# Residue by Residue: A Minibinder on a Bacterial Nicotinate-Nucleotide Adenylyltransferase

The target is a probable nicotinate-nucleotide adenylyltransferase from Alphaproteobacteria, an enzyme family that helps make NAD. The chain shown may be one domain of it.

Target sequence: MKLGNKRTHLSRLSRHLRKQRIGLMGGSFNPAHTAHEEIAEVARKQAKLKEVWWLVSPQNPLKHDAQMMPFHERLQGAIRLTWNKPWLKVLDYEYQLQKAHCFPDNRASTVITLSYLRKQFPATSFVWIMGADNLVQFMRWQNAPKIARLVDICVMNRPEFTYKALASRSIAALGTRVSTYNLGSSPKRKWAYSFSTRNTLSATKIRQNKADE

The binder is a 72-residue minibinder, and this is its starting sequence.

Starting design: MEVERLFARLVRQPGVYHVMLLPDDERASVYVKSPGVPIEVEVPKGSASTDETSIEALRRALDEFERARRRR

In silico complex, binder last:
């Protein structure tokens, strides 16, 4: 199977990325906004990540969502927002996996994406970055315990979700809680919670504001 | 093939952080991140094949990158 990322800059950088720690941040980015950037920047600094990769989710072909912008527009917006940050890469990796029929029912799945990334970049240490809102729902993700075995997890605070996230039963699936300094090393199954993010901007509010203009 | 060859040439340009080629049913887009002016190329597919459209987008991105680099 030829993955689009074998034809991308990432394939050529694999030697450059040996023994490096790379943050992974998934989402629809519908649209990308400054809270996404803040999460990435704080995680990068606290976990000493070389880069952060935004994995923009592809379209779900079995579901119509009137508020979901086309993939191309979401990707373009994310690229434009992050243009001045060489450490932040916007990837169509999951779109390429979908085109290659790597997902059951053609729906993107974090555990499958991470499995391919680990196979393609075996010398790279990946840290999964997610907001506290995602932690609340983490046990509903396909094979969430395997995600925690594949990568360390950095949970970034969202002001409305601090209590819900730390009280979540999903924490049991994450492994050993450590400081952000200790993410990305062996052994795996480590997670950290960062309280440093305060931006409340959301994609829903941005779309609603544009509709009101 | 020619798409892969042109892509590799663009990725190897000095100062390039990231290159993305995104072809679809309506167009091919190329994005180049570098220290200078960002490069975004979009070529409508029309009646051409996906590969032909991608080749054109990559060629335009290479030309635009070379011109931007010479101006500095």
């Amino acid at each position: 199977m030829k993955l689009g990322n074998k034809r991308t800059h990432l394939s050529r950088l694999s030697r450059h990325l040996r023994k490096q720690r790379i943050g992974l941040m998934g989402g629809s980015f519908n649209p990308a906004h400054t809270a996404h950037e803040e999460i990435a920047e704080v995680a990068r600094k606290q976990a000493k990540l070389k880069e952060v990769w935004w994995l923009v989710s592809p379209q779900n072909p079995l579901k119509h969502d009137a508020q979901m912008m086309p993939f191309h527009e979401r990707l373009q917006g994310a690229i434009r927002l992050t243009w001045n940050k060489p450490w932040l890469k916007v990837l169509d990796y999951e779109y390429q996996l979908q085109k290659a029929h790597c997902f059951p029912d053609n729906r993107a799945s974090t555990v499958i994406t991470l499995s391919y990334l680990r196979k393609q970049f075996p010398a790279t240490s990946f840290v999964w970055i997610m907001g506290a809102d995602n932690l609340v729902q983490f046990m509903r993700w396909q094979n969430a315990p395997k995600i925690a075995r594949l990568v360390d997890i950095c949970v970034m605070n969202r002001p409305e979700f601090t209590y819900k996230a730390l009280a979540s039963r999903s924490i049991a699936a994450l492994g050993t809680r450590v400081s952000t300094y200790n993410l990305g090393s062996s052994p795996k199954r480590k997670w950290a919670y960062s309280f440093s993010t305060r931006n409340t901007l959301s994609a829903t509010k941005i779309r609603q504001n544009k509709a009101d203009e | 093939m020619e798409v892969e060859r042109l892509f590799a040439r663009l990725v190897r340009q000095p100062g390039v952080y990231h290159v993305m080629l995104l072809p679809d049913d309506e167009r091919a887009s190329v994005y180049v991140k570098s220290p200078g002016v960002p490069i975004e190329v979009e070529v409508p597919k029309g009646s051409a094949s996906t590969d032909e459209t991608s080749i054109e987008a990559l060629r335009r991105a290479l030309d635009e990158f070379e011109r931007a680099r010479r101006r500095r």

The structures and outcomes below are all computed predictions; none is a laboratory measurement, and whether any of these designs really binds is unknown.

In the starting model, helix 1 of the binder lies near the target's R7, T8, H9 and R12. Binder E4 forms a salt bridge with target R7, while F7 and V11 add contacts beside it. Strand 1 runs along the target's K89–D92 strand and reaches its helices: binder M20 touches L75 and L91, and L22 sits against F71, H72 and Y95. On strand 2, Y31 meets Q76 and I79, and K33 reaches the backbone of T82 and L88. On strand 3, P38 rests on W83 and E40 pairs with R80. Each variant below is compared with the reference, the best design so far.

## 1. V37->K

The substitution V37->K leaves predicted binding about level with the reference, which stays unchanged. V37, on binder strand 3, has no steady target contact to lose. The model gives no reliable placement for K37, so whether the lysine finds a partner can't be said.

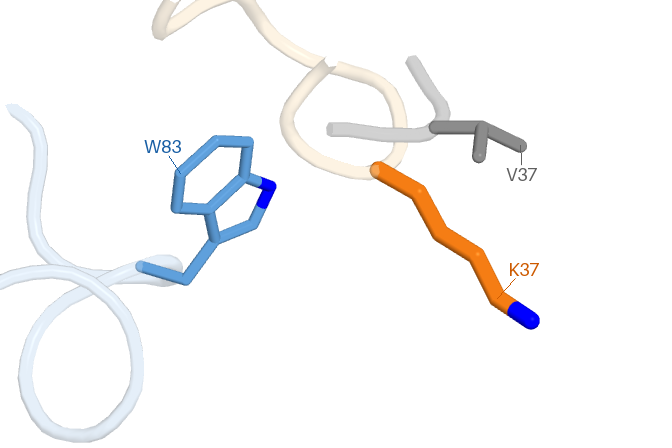
V37->K near target W83, with the old side chain in gray, the new one in orange and the target in blue, laid onto the earlier design's pose. Each close-up shows one of several predicted models, with close polar atoms joined by dashes; the description keeps to bonds found in a majority of the models.

## 2. P23->K, K33->A and E40->L

With P23->K, K33->A and E40->L made together, the variant ranks lower, and none is kept. In the reference, K33 hydrogen-bonds to the backbone of target T82 and L88 and lies against W83, while E40 forms a salt bridge with R80. Alanine and leucine cannot replace those polar interactions, which may explain the drop. The variant's pose is unreliable, and the three effects can't be separated.

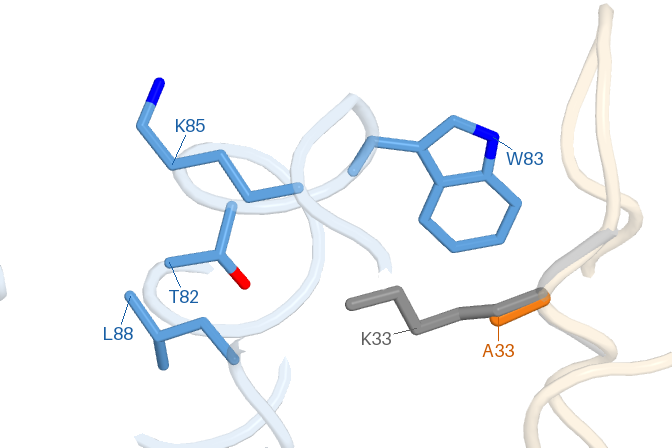
K33->A beside target T82, W83, K85 and L88, laid onto the earlier design's pose.

## 3. E4->F, P23->L and P38->S

The combination of E4->F, P23->L and P38->S is predicted to diminish binding, so the reference stands. E4 had paired with target R7, and P38 had rested on W83; P23 only grazed Y95. Phenylalanine has no charge to offer R7, a plausible part of the loss. Without a dependable pose for the variant, no single substitution can be blamed.

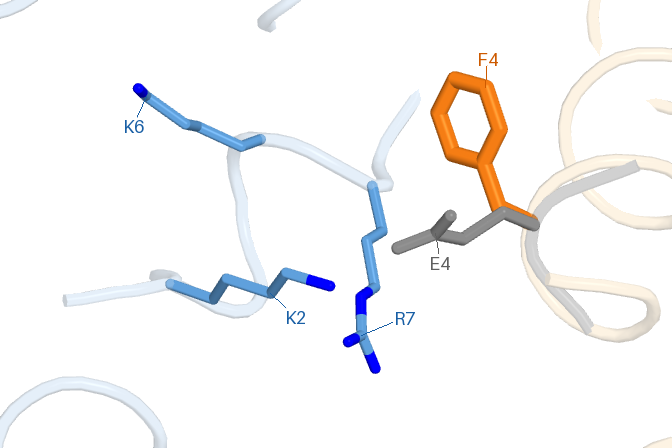
E4->F near target K2, K6 and R7, laid onto the earlier design's pose.

## 4. I55->V

I55->V makes no real difference to the predicted ranking, and I55 stays. This residue is on binder helix 2, without steady target contact before or after the change. The modelled K33 side chain gains a hydrogen bond to target T82, but that brings no visible benefit. A small trim between two hydrophobic residues away from the target would be expected to matter little.

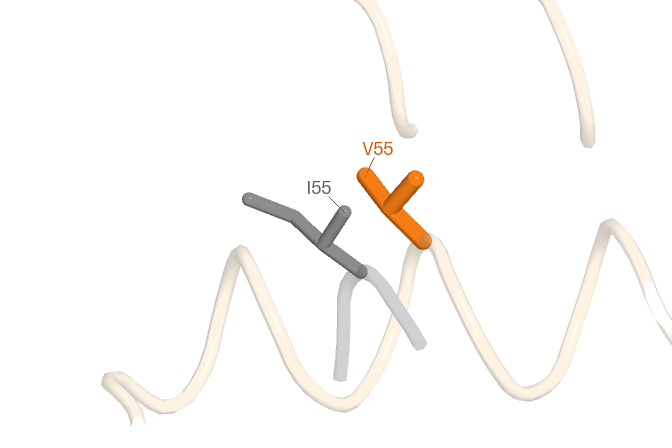
I55->V on the binder, with no target residue close enough to be drawn.

## 5. K33->M

Changing K33->M alone is expected to reduce affinity, and the lysine is retained. K33 sits on strand 2, where its side chain hydrogen-bonds to the backbone of target T82 and L88 and its length lies against W83. Methionine is also long, but it is uncharged and can't supply those hydrogen bonds; that is the likeliest reason for the loss. Its own contacts remain uncertain.

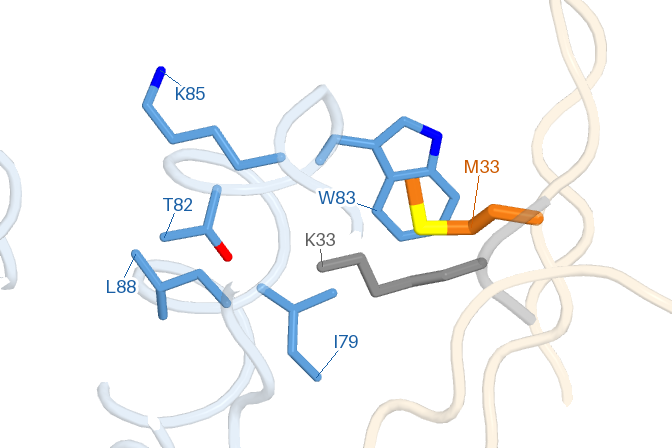
K33->M near target I79, T82, W83, K85 and L88, laid onto the earlier design's pose.

## 6. F7->L

Predicted binding is essentially unchanged by F7->L, and F7 remains in the reference. On helix 1, the phenylalanine touches target R7 and T8. Leucine is smaller and not aromatic, but still hydrophobic, which may be enough here. Its placement is too uncertain to show which contacts it keeps.

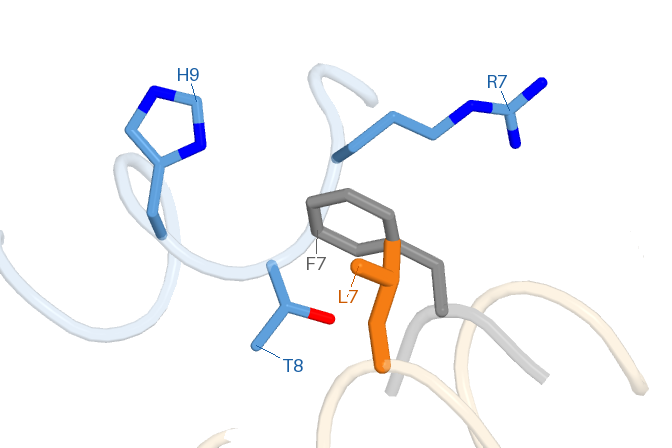
F7->L beside target R7, T8 and H9.

## 7. V16->E, H18->W and Y31->V

Together, V16->E, H18->W and Y31->V make the modelled interaction weaker, and all three are dropped. In the reference, H18 touches target K89 and its side chain hydrogen-bonds to the backbone of V90; Y31 covers Q76 and I79; V16 is only near H9. Valine is much smaller than tyrosine, so lost coverage at position 31 may contribute. With no trustworthy pose, the shares of the three remain unknown.

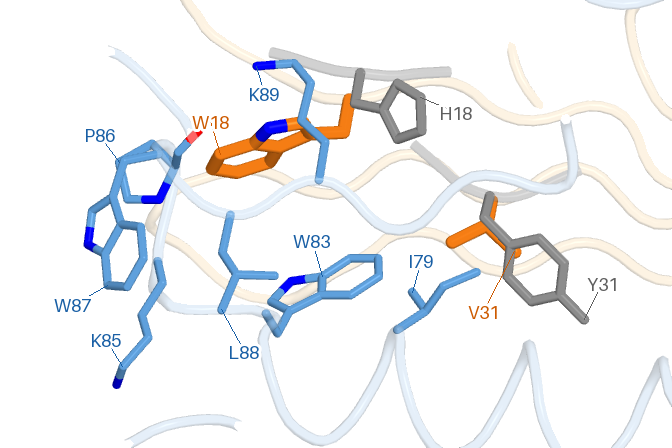
H18->W and Y31->V near target I79, W83, K85, P86, W87, L88 and K89, laid onto the earlier design's pose.

## 8. P23->E

P23->E ranks higher than the reference and is carried forward. At the end of strand 1, P23 made only slight contact with target Y95. E23 forms a salt bridge with R7, and its backbone hydrogen-bonds to Y95. The new opposite-charge pairing is a reasonable explanation for the gain. Nearby, F7 now touches K6, M20 reaches I79, and R27 hydrogen-bonds to H72.

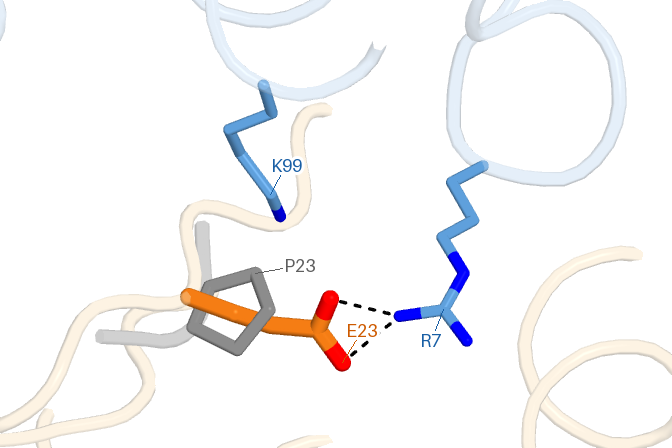
P23->E near target R7 and K99.

## 9. I39->Q

I39->Q is predicted to weaken binding relative to the E23 reference, so I39 is kept. On strand 3, isoleucine lightly touches target W83; glutamine makes no steady contact. A polar side chain is probably a poorer neighbor for that large aromatic surface. The variant also loses M20's contact with I79 and R27's hydrogen bond to H72, while F7 moves from K6 to H9.

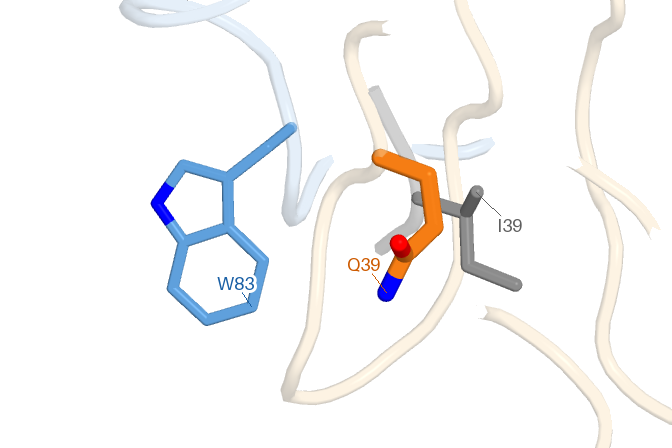
I39->Q beside target W83.

## 10. L22->Y

L22->Y gives a large predicted gain and joins E23 in the reference. The position, on strand 1, faces target F71, H72, L75 and Y95, and tyrosine touches the same four residues as leucine did. The contact list therefore doesn't explain the size of the improvement. One possibility is that a larger aromatic side chain suits this aromatic-rich patch better. F7 also exchanges its K6 contact for H9.

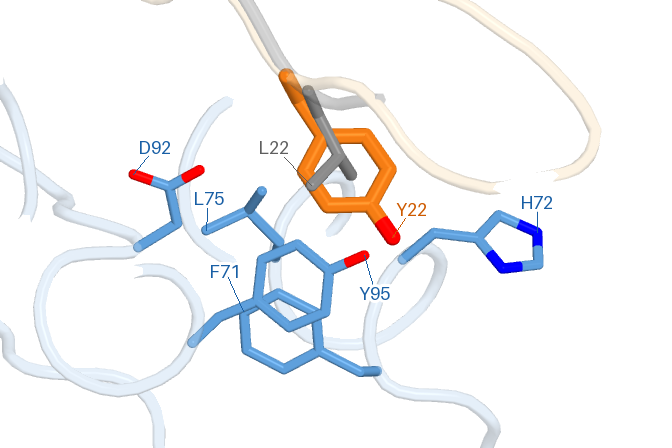
L22->Y among target F71, H72, L75, D92 and Y95.

## 11. H18->Y, V19->L and P38->F

The joint substitutions H18->Y, V19->L and P38->F are predicted to boost binding further, and all three enter the reference. H18 had touched only target K89; Y18 also meets I79 and V90, and its side chain hydrogen-bonds to the V90 backbone. F38 keeps P38's contact with W83 and adds I79 and R80. L19 stays marginal, near H9. Broader aromatic coverage may help, though the gain belongs to the set, not to any one member. Some contacts are lost, including Y31's hydrogen bond to Q76.

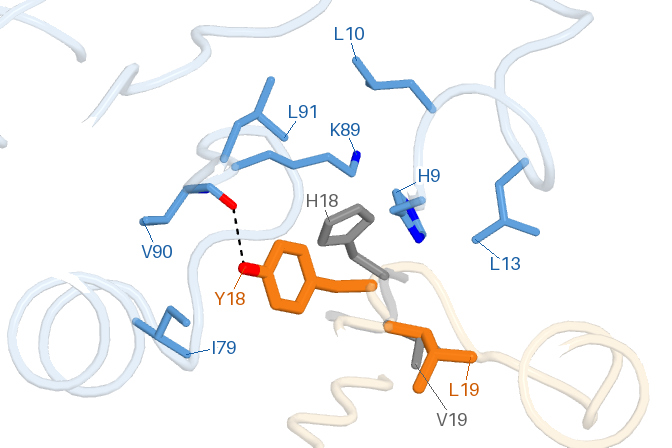
H18->Y and V19->L near target H9, L10, L13, I79, K89, V90 and L91.

## 12. E40->R

E40->R ranks about equal to the reference, which keeps its glutamate. E40 forms a salt bridge with target R80 and a hydrogen bond to Q76. R40 retains the Q76 interactions but places like charge near R80. That would normally look unfavorable, and the contacts don't show what offsets it; the preserved Q76 interactions may help.

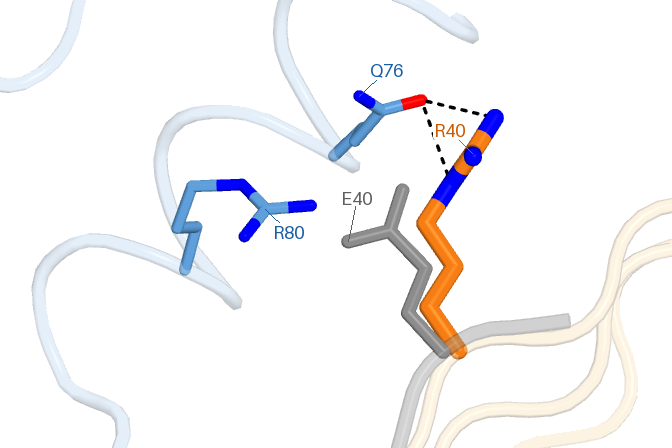
E40->R beside target Q76 and R80.

## 13. F38->Y

For F38->Y, predicted binding holds steady, and F38 remains. Tyrosine touches the same target residues, I79, R80 and W83, so the similar result fits two aromatic side chains of nearly equal size. Elsewhere, Y31 regains a hydrogen bond to Q76, while the backbone of Y17 loses one to H9.

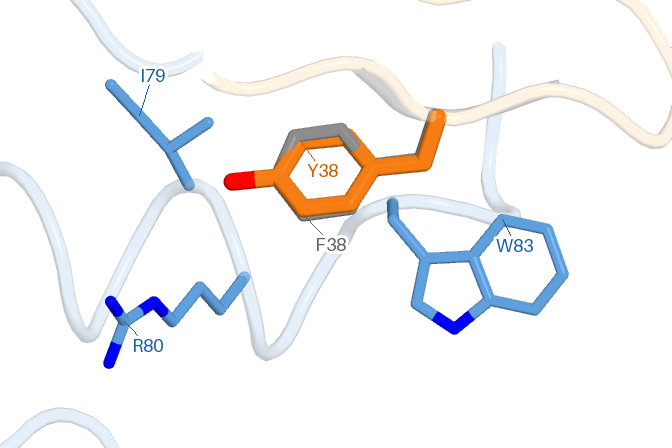
F38->Y near target I79, R80 and W83.

## 14. E4->R

E4->R produces no meaningful change in predicted rank, and E4 stays. In the current reference, E4 pairs with target K6 rather than R7. R4 has no steady target contact, and Y17's backbone hydrogen bond to H9 also disappears. These losses would suggest some cost, so the contacts don't explain the level result.

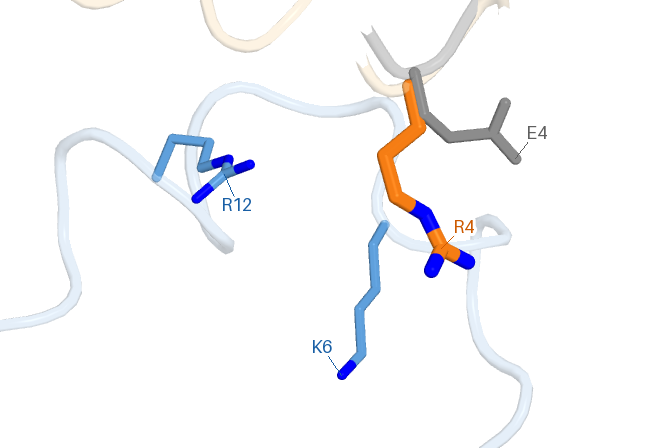
E4->R near target K6 and R12.

## 15. E4->F

With E4->F alone, predicted binding is far weaker, and the reference is unchanged. Phenylalanine removes the salt bridge to target K6, but so does the tolerated arginine, so losing that bridge can't be the whole story. A hydrophobic side chain may simply suit this polar, positively charged surface poorly. No reliable pose is available to test that idea.

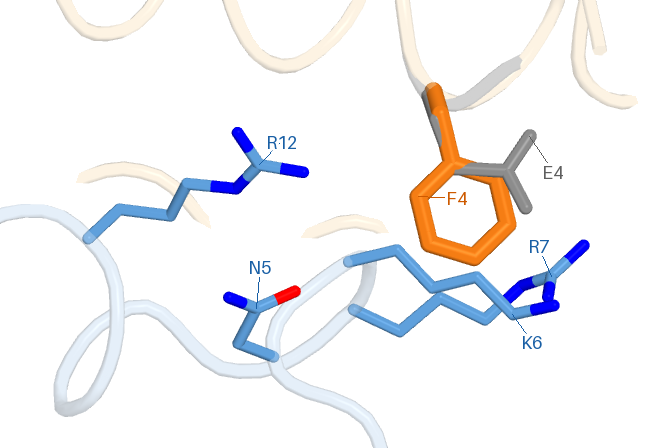
E4->F near target N5, K6, R7 and R12, laid onto the earlier design's pose.

## 16. V16->A, Y17->L and R27->I

The group V16->A, Y17->L and R27->I ranks far lower, and none is adopted. Y17 had made a backbone hydrogen bond to target H9, a side-chain hydrogen bond to the backbone of W83, and contact with P86. L17 only grazes K89; leucine has no hydroxyl to replace the side-chain bond, a likely contributor. I27 still touches H72, and A16 is marginal. The whole pose shifts, bringing V3 to Y116 and Q120, so the loss can't be assigned to one substitution.

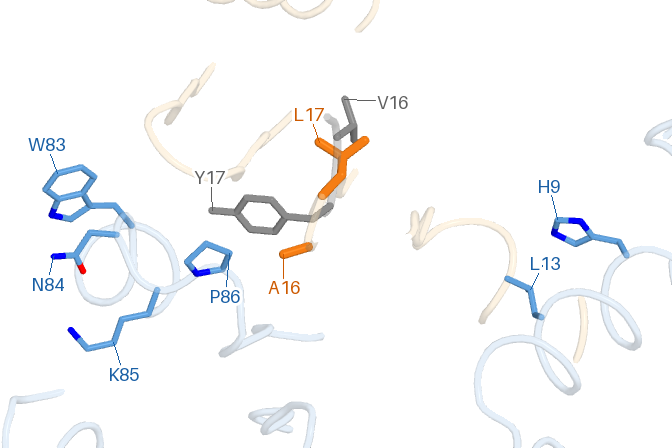
Y17->L and V16->A near target H9, L13, W83, N84, K85 and P86.

## 17. F38->W

F38->W is predicted to bind about as well as the reference, so F38 is retained. Tryptophan keeps the contact with target W83 but loses those with I79 and R80, and Y17's backbone hydrogen bond to H9 goes too. An aromatic side chain against W83 may be the feature that matters most here.

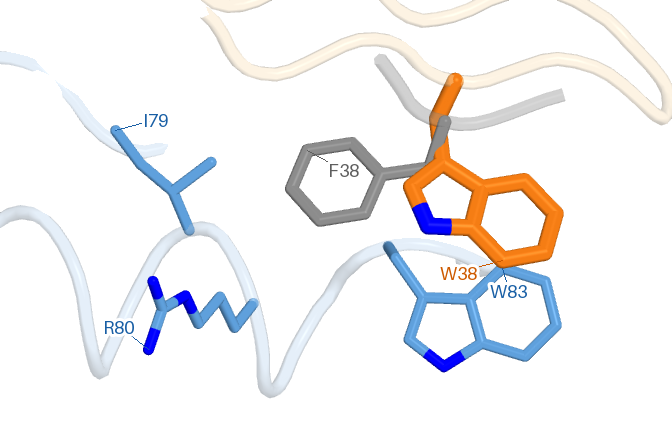
F38->W near target I79, R80 and W83.

## The final design and what this target wants

The best design overall is the reference carrying H18->Y, V19->L, L22->Y, P23->E and P38->F. It ranks far above the start, with a confidently modelled interface.

Final design: MEVERLFARLVRQPGVYYLMLYEDDERASVYVKSPGVFIEVEVPKGSASTDETSIEALRRALDEFERARRRR

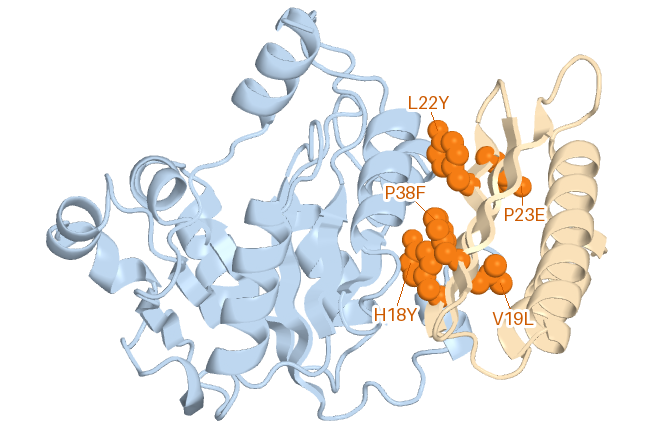
The whole final complex, with the target in pale blue, the binder in pale orange, and the side chains that differ from the start as orange spheres.

The predictions favor an aromatic strand 1 on this target. Tyrosine at position 22, against F71, H72, L75 and Y95, has the clearest support, since it was tested alone. Tyrosine at 18 looks useful beside I79, K89 and V90, but it arrived with other substitutions. Y17 is worth preserving, although its replacement was tested only in a group.

At position 23, they favor a negative charge near R7; lysine and leucine appeared there only in weaker combinations. Position 33 calls for a long side chain that can also hydrogen-bond, as lysine does around T82 and W83. Position 39 prefers hydrophobic isoleucine to glutamine.

Position 38 accepts phenylalanine, tyrosine or tryptophan against W83. Position 40 tolerates either charge, while its leucine variant was weaker only in company. At position 4, glutamate and arginine rank alike, but phenylalanine is the substitution to avoid. Position 7 accepts leucine as well as phenylalanine, and changes at 37 and 55 bring little.